# Side-chain changes in a minibinder against a PaaI family thioesterase

Target, a bacterial PaaI family thioesterase: MKVNPEFFPLTQMAQRFVDQLAQCRRLGLTVLEASEHHVLIELPYSTELIGYPDTGVIHGGVITTLMDTACGSAVVSAIFQKYQSLEISPTLDLRVDYMKPAQPHKPVYGFAECYKLSSNIAFTRAIAYQDSIDDPIAHAVGSFMRISPEMVGDAFRQALMGEAVPSLGETDELK

Starting minibinder, 68 residues: SDDDDFEGLSPWEKRQIVLANAIVGIQRLNQMLREARAAGGPIPEHVREAGERLLAFLRWAARYLRAS

Predicted starting complex, target first:
């Protein structure tokens, strides 16, 4: 089972958050786990992601997108679980240390934690890996601006809670 | 109140907090100005005072971020 049922209630909300971004939908990102303390996201392998056609190696920008999405999802999940509040938290900074290329024809996993919440900012760390978290492809630290819940529109809240389908991000102009 | 002990944070974390606080401060002042203009009349004293405090903070923040 790809989605771990132990984390299922928060996983659906985190998946809806990921799906707000067309780029994340095109990559097929799937939230496997979400809790107050972490998220785990799967990036499936696709030939459309190849940065080096001769080797089949995935483009580094895709790994960055996975890690940024995992970190942002960890922030949303942590804030919701801790405060019962929904916030928009755009990326302020993301620093990625690449250690090795991802092996082709295998998914990549992004594991992220929101390790500190402050008044205006959330701090995260993440690991990208394939076979084992102890053999990482990349590490990241990220900071995310917090936007007060009263500045969040009803459409965003409804989308994350599964109450409405917003029109934003429903563009299918892959060419 | 807002943050943990600032002095105990890493250099990267400190820069991020300073930057985030600057951005939020600008956004809050802009909202106060929009509300004041919608209400008409001269800019209220508390809005002007908030602007002066923000400007002082932004000058300090710019120096801090350049040095770090």
């Amino acid at each position: 089972m790809k989605v771990n049922p132990e984390f299922f209630p928060l996983t659906q909300m985190a998946q809806r958050f990921v799906d707000q971004l067309a780029q994340c939908r095109r990559l097929g990102l799937t939230v496997l786990e979400a809790s107050e303390h972490h998220v785990l996201i799967e990036l499936p392998y696709s030939t459309e992601l190849i940065g080096y056609p001769d080797t089949g190696v995935i483009h580094g920008g895709v790994i960055t997108t996975l890690m940024d999405t995992a970190c942002g999802s960890a922030v949303v999940s942590a804030i919701f679980q801790k405060y019962q509040s929904l916030e928009i938290s755009p990326t302020l900074d993301l620093r990625v240390d690449y250690m090795k290329p991802a092996q082709p024809h295998k998914p990549v996993y992004g594991f992220a934690e929101c390790y500190k919440l402050s008044s205006n900012i959330a701090f995260t760390r993440a690991i990208a890996y394939q076979d084992s978290i102890d053999d990482p492809i990349a590490h990241a630290v990220g900071s995310f601006m917090r936007i007060s819940p009263e500045m969040v529109g009803d459409a965003f809240r409804q989308a994350l809670m599964g109450e409405a389908v917003p029109s934003l991000g429903e563009t299918d102009e892959l060419k | 109140s807002d943050d943990d002990d600032f002095e105990g944070l890493s250099p990267w974390e400190k820069r991020q907090i300073v930057l985030a606080n600057a951005i939020v401060g600008i956004q809050r002042l802009n909202q106060m100005l929009r509300e004041a203009r919608a209400a008409g009349g001269p800019i209220p004293e508390h809005v002007r005072e908030a602007g002066e405090r923000l400007l002082a903070f932004l000058r300090w923040a710019a120096r801090y971020l350049r040095a770090s």

The site was built largely from the target's strands. It mixed hydrophobic side chains (Leu92, Ile121, Phe123, Val141, Met145) with polar and charged ones (Asp93, Arg95, Tyr115, Lys116, Ser143). It also took in a loop carrying Ser119 and Asn120, another carrying Ile147, and the helical residues Glu150 and Met151. The binder met the target mainly through its first helix, with further contacts from the loop before it.

All structures and binding effects described here were predicted by computation, and none was measured. Each variant was made from, and compared with, the best design at that point, called the template.

## Gln27Leu

Replacing Gln27 in the binder's first helix with leucine greatly improved predicted binding, and this variant became the template. The glutamine had only grazed target Met145, and the leucine made no consistent contact in this model, so direct contacts did not explain the gain. Leucine is nonpolar and a good helix former, and it may have steadied the helix that presents the binding face.

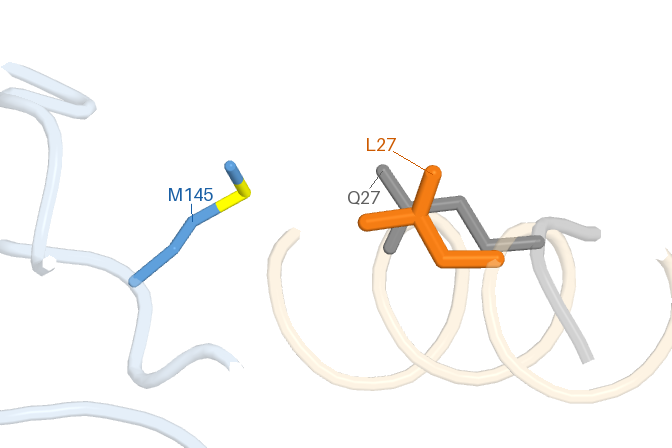
Gln27Leu beside target Met145, with the old side chain in gray, the new one in orange and the target's residues in blue. Throughout, dashed lines are the polar contacts of just the one model drawn; a bond that most other predictions lack is treated as absent in the text.

## Trp12Leu

Trp12Leu, early in the same helix, was far inferior by the score and was set aside. The tryptophan had formed a hydrogen bond with target Asp93 while lying against Arg95, Phe123, Val141, Gly142 and Ser143. With leucine, the binder could not be placed reliably on the target. An indole offers both a broad, flat surface and an NH donor. Leucine has neither, which probably left it unable to cover this partly polar patch.

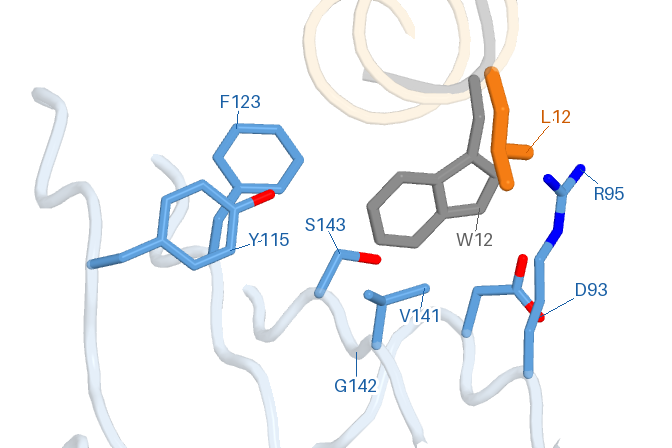
Trp12Leu laid onto the template's pose, among target Asp93, Arg95, Phe123, Val141 and Ser143.

## Leu19Ile

The modelled interaction got stronger with Leu19Ile, and the mutation was carried forward. Both isomers rested against target Leu92. The new contacts appeared elsewhere: binder Asp5 formed a salt bridge with target Lys116, binder Gln16 reached target Leu92, and binder Val24 met target Met151. Isoleucine branches closer to the backbone, so it may have adjusted how the helix sat while preserving the hydrophobic contact.

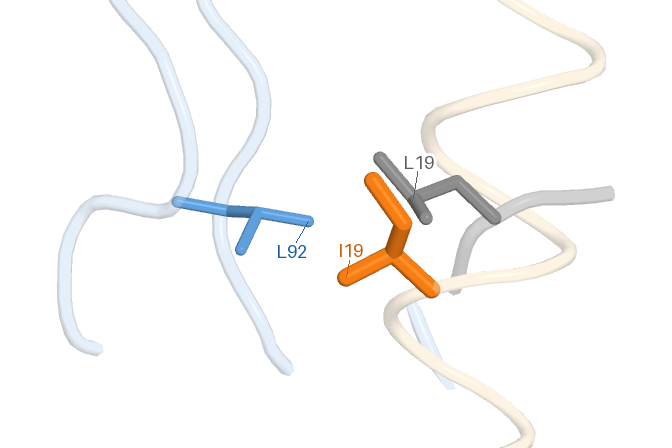
Leu19Ile next to target Leu92.

## Gln31Leu

Predicted binding was essentially unchanged by Gln31Leu, and the template kept its glutamine. Farther along the helix, Gln31 had touched target Glu150 and Met151, whereas leucine touched only Glu150. The tie suggested that the amide was dispensable and that a nonpolar side chain of similar size could fit.

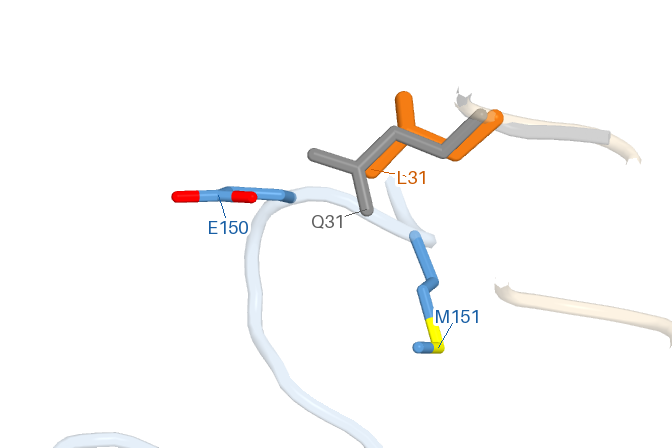
Gln31Leu with target Glu150 and Met151.

## Gln16Trp

Gln16Trp sharply reduced predicted binding and was not retained. Binder Gln16 had sat over the target's strands, contacting Leu92, Phe123 and Ser143 and making a hydrogen bond to that serine. The tryptophan variant yielded no dependable model of the complex. A rigid double ring was probably too bulky for a space occupied by a slender, flexible amide.

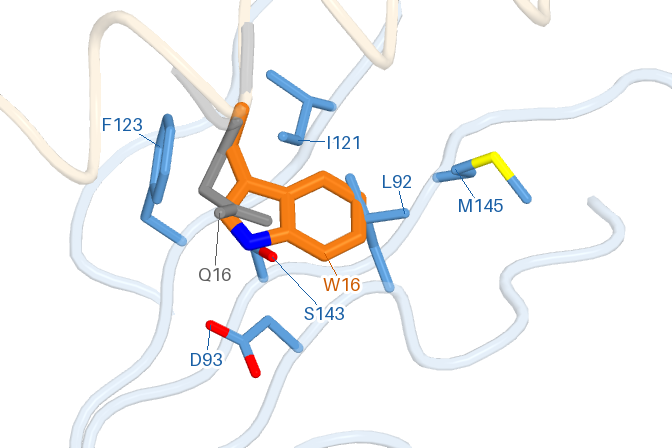
Gln16Trp laid onto the template's pose, near target Leu92, Asp93, Ile121, Phe123, Ser143 and Met145.

## Arg28Leu

With Arg28Leu the modelled interaction became much weaker, so the template stayed as it was. This helical arginine had made a hydrogen bond to target Asn120 and leaned against Met151. Once it was replaced, the binder's position became uncertain. Arginine combines a long aliphatic stem with a charged tip, and leucine may have lacked the reach or polarity needed between these two target residues.

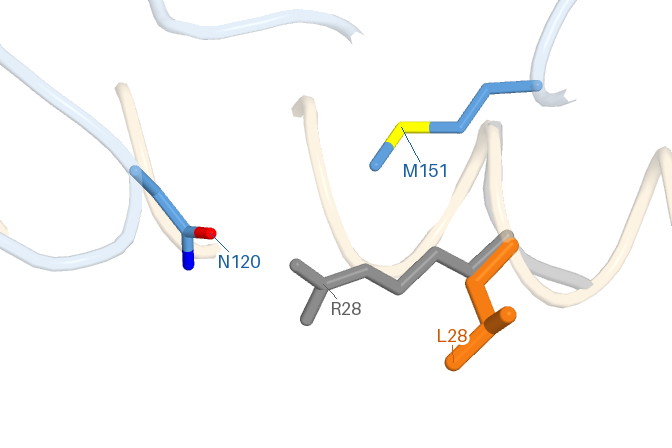
Arg28Leu laid onto the template's pose, with target Asn120 and Met151.

## Asp2Ser

Asp2Ser, in the binder's N-terminal loop, was inferior by the score and was dropped. The aspartate had only brushed target Ser119, and the serine lay against Lys116 instead. Elsewhere, binder Asp5 lost its salt bridge to target Lys116, and binder Val24 and Leu27 lost the contacts they made in the template with target Met151 and Ile147, respectively. The cost may therefore have come from a wider rearrangement more than from the aspartate's own contact.

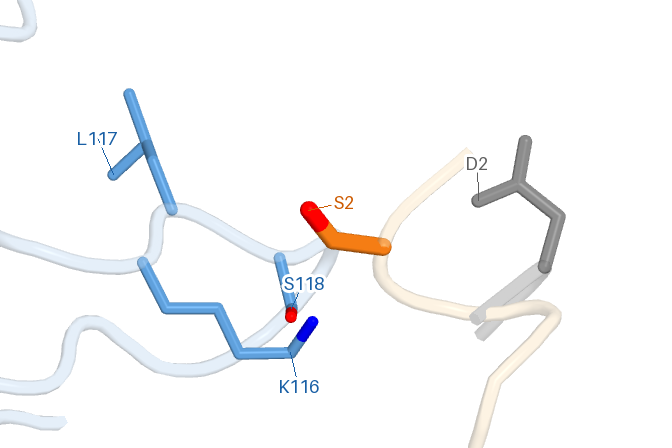
Asp2Ser near target Lys116, Leu117 and Ser118, with the template laid onto the variant's pose.

## Gln31Phe

Predicted binding fell steeply with Gln31Phe, which was not carried forward. Where glutamine had fitted against target Glu150 and Met151, phenylalanine gave no trustworthy bound arrangement. Because leucine had been tolerated here, loss of polarity was an unlikely cause. The size and rigidity of the aromatic ring offered a better explanation.

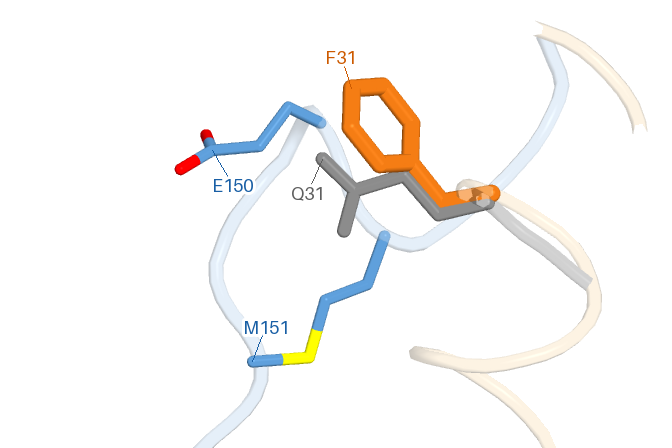
Gln31Phe laid onto the template's pose, beside target Glu150 and Met151.

## Arg28Val

Arg28Val was far inferior to the template by the score, and arginine stayed. In place of the hydrogen bond to target Asn120 and the contact with Met151, there was no reliable binding geometry to inspect. Valine is short and less favorable in helices. However, the good helix former leucine had also fared badly, which pointed toward the loss of arginine's length or charged tip.

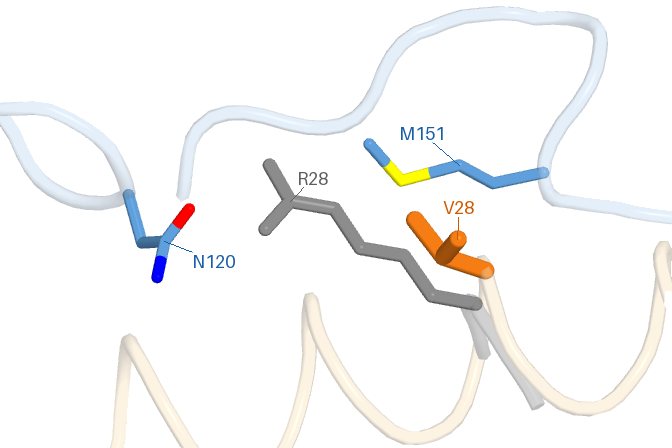
Arg28Val laid onto the template's pose, near target Asn120 and Met151.

## Gln16Phe

Gln16Phe made the modelled interaction much weaker and was discarded. Phenylalanine could not supply glutamine's hydrogen bond to target Ser143, and the binder found no well-defined placement. Target Leu92 and Phe123 might have seemed good neighbors for a ring, but the results with both aromatics suggested that this position called for a slim, polar side chain.

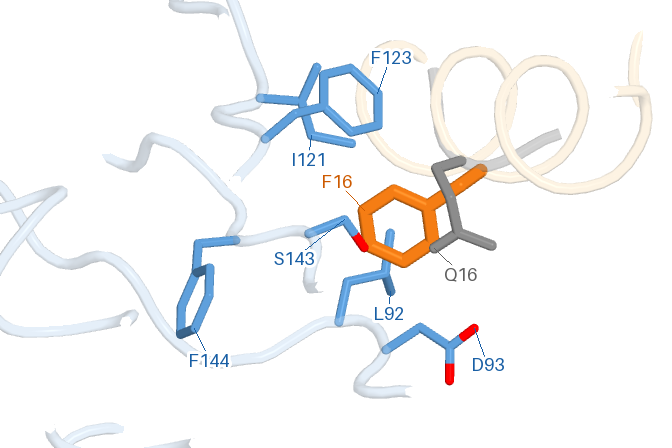
Gln16Phe laid onto the template's pose, among target Leu92, Asp93, Ile121, Phe123, Ser143 and Phe144.

## Ile17Thr

Ile17Thr was superior by the score and joined Gln27Leu and Leu19Ile in the template. The isoleucine had contacted target Phe123, while the smaller threonine lay against Ile121. Its neighbor on the binder, Gln16, also gained a contact with target Asp93. Threonine keeps isoleucine's branching with less bulk, which may have let the helix settle better against the strands. No hydrogen bond from its hydroxyl to the target was seen.

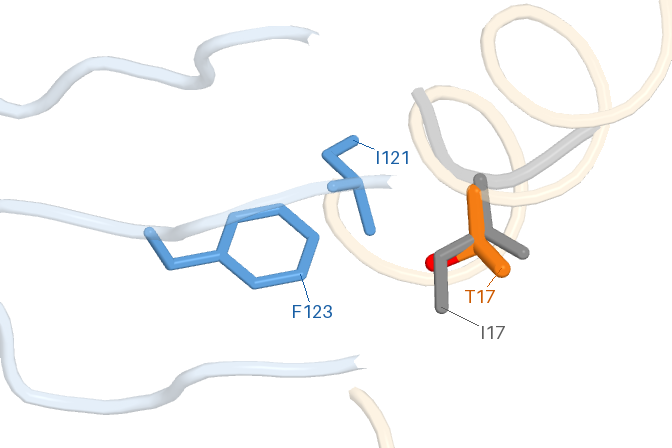
Ile17Thr with target Ile121 and Phe123.

## Asp2Pro

Asp2Pro left predicted binding about the same and was not adopted. In the updated template, binder Asp2 formed a salt bridge with target Lys116. Proline made no lasting contact, but binder Asp4 gained hydrogen bonds to target Ser119, including its backbone. The acidic loop seemed able to trade one polar attachment for another.

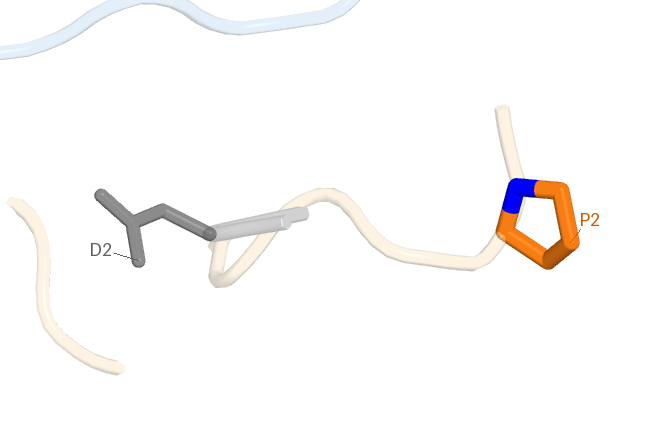
Asp2Pro with the template laid onto the variant's pose and no target residue close enough to be drawn.

## Leu9Glu

Predicted binding was greatly reduced by Leu9Glu, so leucine remained in the loop leading into the helix. It had rested against target Lys116, and the glutamate formed a salt bridge with that same residue. A new charge pair need not be a net gain, since both charges give up favorable interactions with water. Leucine may have been more useful against the lysine's hydrocarbon stem, and another negative charge may have unsettled an already acidic loop.

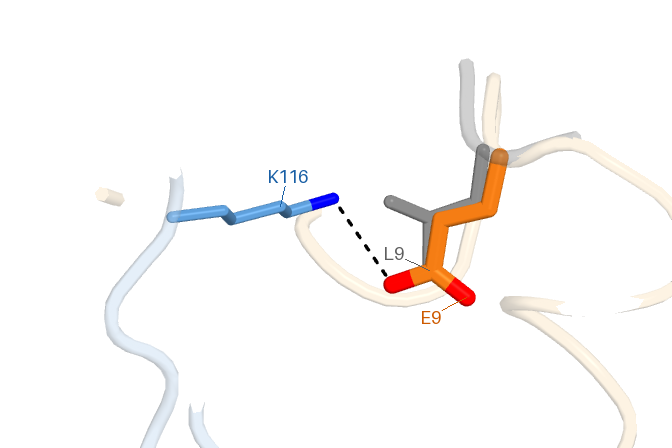
Leu9Glu beside target Lys116.

## Asp3Thr

Asp3Thr was level with the template by the score and was not kept. Binder Asp3 had sat against target Ser119, hydrogen bonding to its backbone and side chain, whereas threonine only skimmed Leu117 and Ser118. Those bonds apparently contributed little overall, perhaps because water could replace them near the end of the chain.

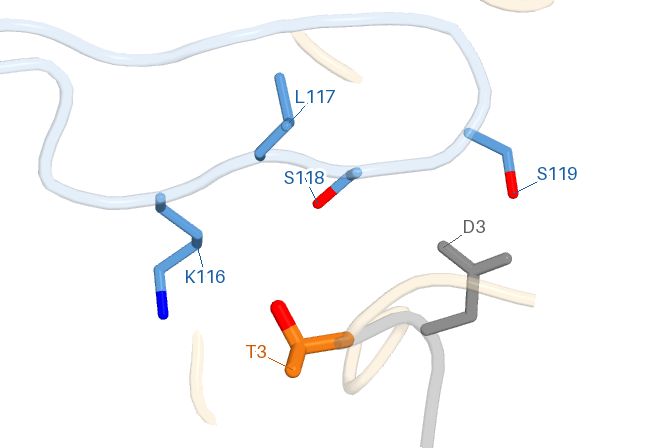
Asp3Thr near target Lys116, Leu117, Ser118 and Ser119.

## Asp2Tyr

The modelled interaction held steady with Asp2Tyr, and the template was unchanged. The salt bridge to target Lys116 disappeared, and the tyrosine found no regular partner. Together with proline, this suggested that position 2 did not require a charge. The earlier decline with serine was thus unlikely to reflect charge loss alone, although it arose on a different template.

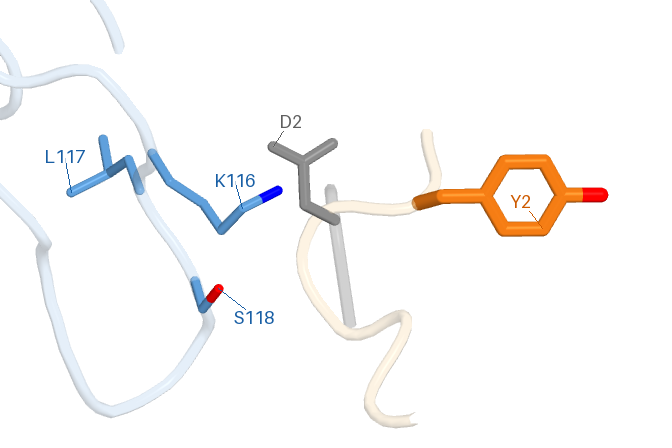
Asp2Tyr with target Lys116, Leu117 and Ser118.

## Arg28Val on the Thr17 template

Made on the template containing Thr17, Arg28Val again greatly reduced predicted binding and was rejected. Here the arginine had contacted target Met151 without bonding to Asn120. With valine the binder shifted, bringing position 28 against target Phe156. Binder Gln16, Val24 and Gln31 lost their contacts with target Asp93, Met151 and Glu150, respectively. Arginine's value therefore seemed to go beyond one hydrogen bond, and its long side chain may have helped hold the helix in register.

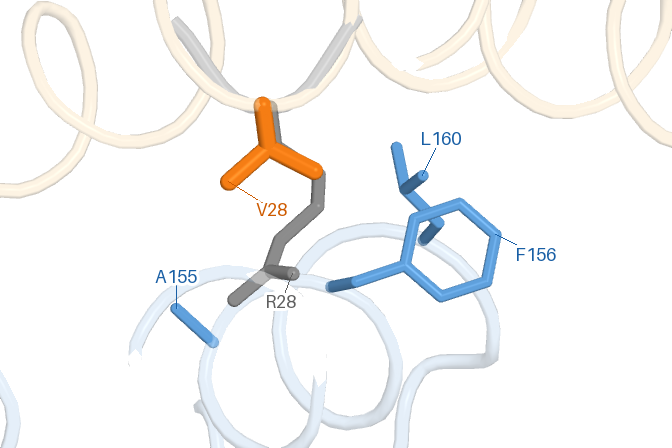
Arg28Val near target Ala155, Phe156 and Leu160, with the template laid onto the variant's pose.

## The final design

The best design overall carried Gln27Leu, Leu19Ile and Ile17Thr. It was far superior to the starting minibinder by the score, and its interface was predicted with confidence.

Final sequence: SDDDDFEGLSPWEKRQTVIANAIVGILRLNQMLREARAAGGPIPEHVREAGERLLAFLRWAARYLRAS

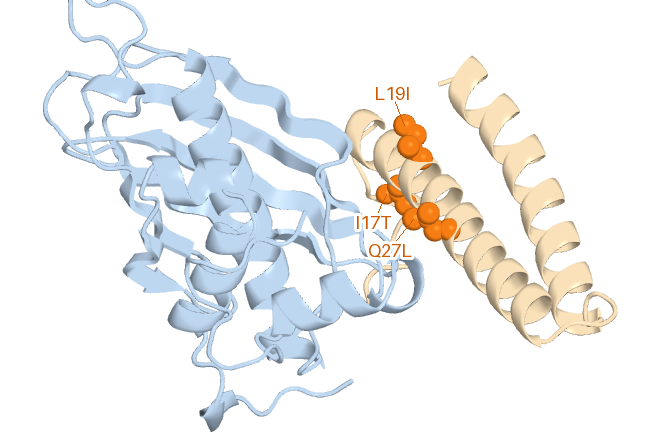
The final complex, with the target in pale blue, the binder in pale orange and the side chains changed by Ile17Thr, Leu19Ile and Gln27Leu as orange spheres.

## What this target wants from a binder

The predictions favored a helix laid across the target's strands and held by three positions. Position 12 was best served by tryptophan, with a broad ring and a donor for target Asp93. Position 16 suited a slim glutamine able to bond with target Ser143, and position 28 suited a long arginine reaching target Met151. In the final model, binder Glu13 and Asn21 added hydrogen bonds to target Tyr115 and Asn120, though neither was varied.

Around these anchors, the predictions preferred a small threonine at 17 against target Ile121, isoleucine at 19 against Leu92, and leucine at 27 near Ile147. In the binder's loop, they favored a nonpolar leucine at 9 against target Lys116, while positions 2 and 3 were more forgiving, apart from serine at 2. They argued against shrinking Trp12 to leucine, placing aromatic rings at 16 or phenylalanine at 31, using shorter hydrophobic residues at 28, and exchanging the nonpolar contact at 9 for a salt bridge.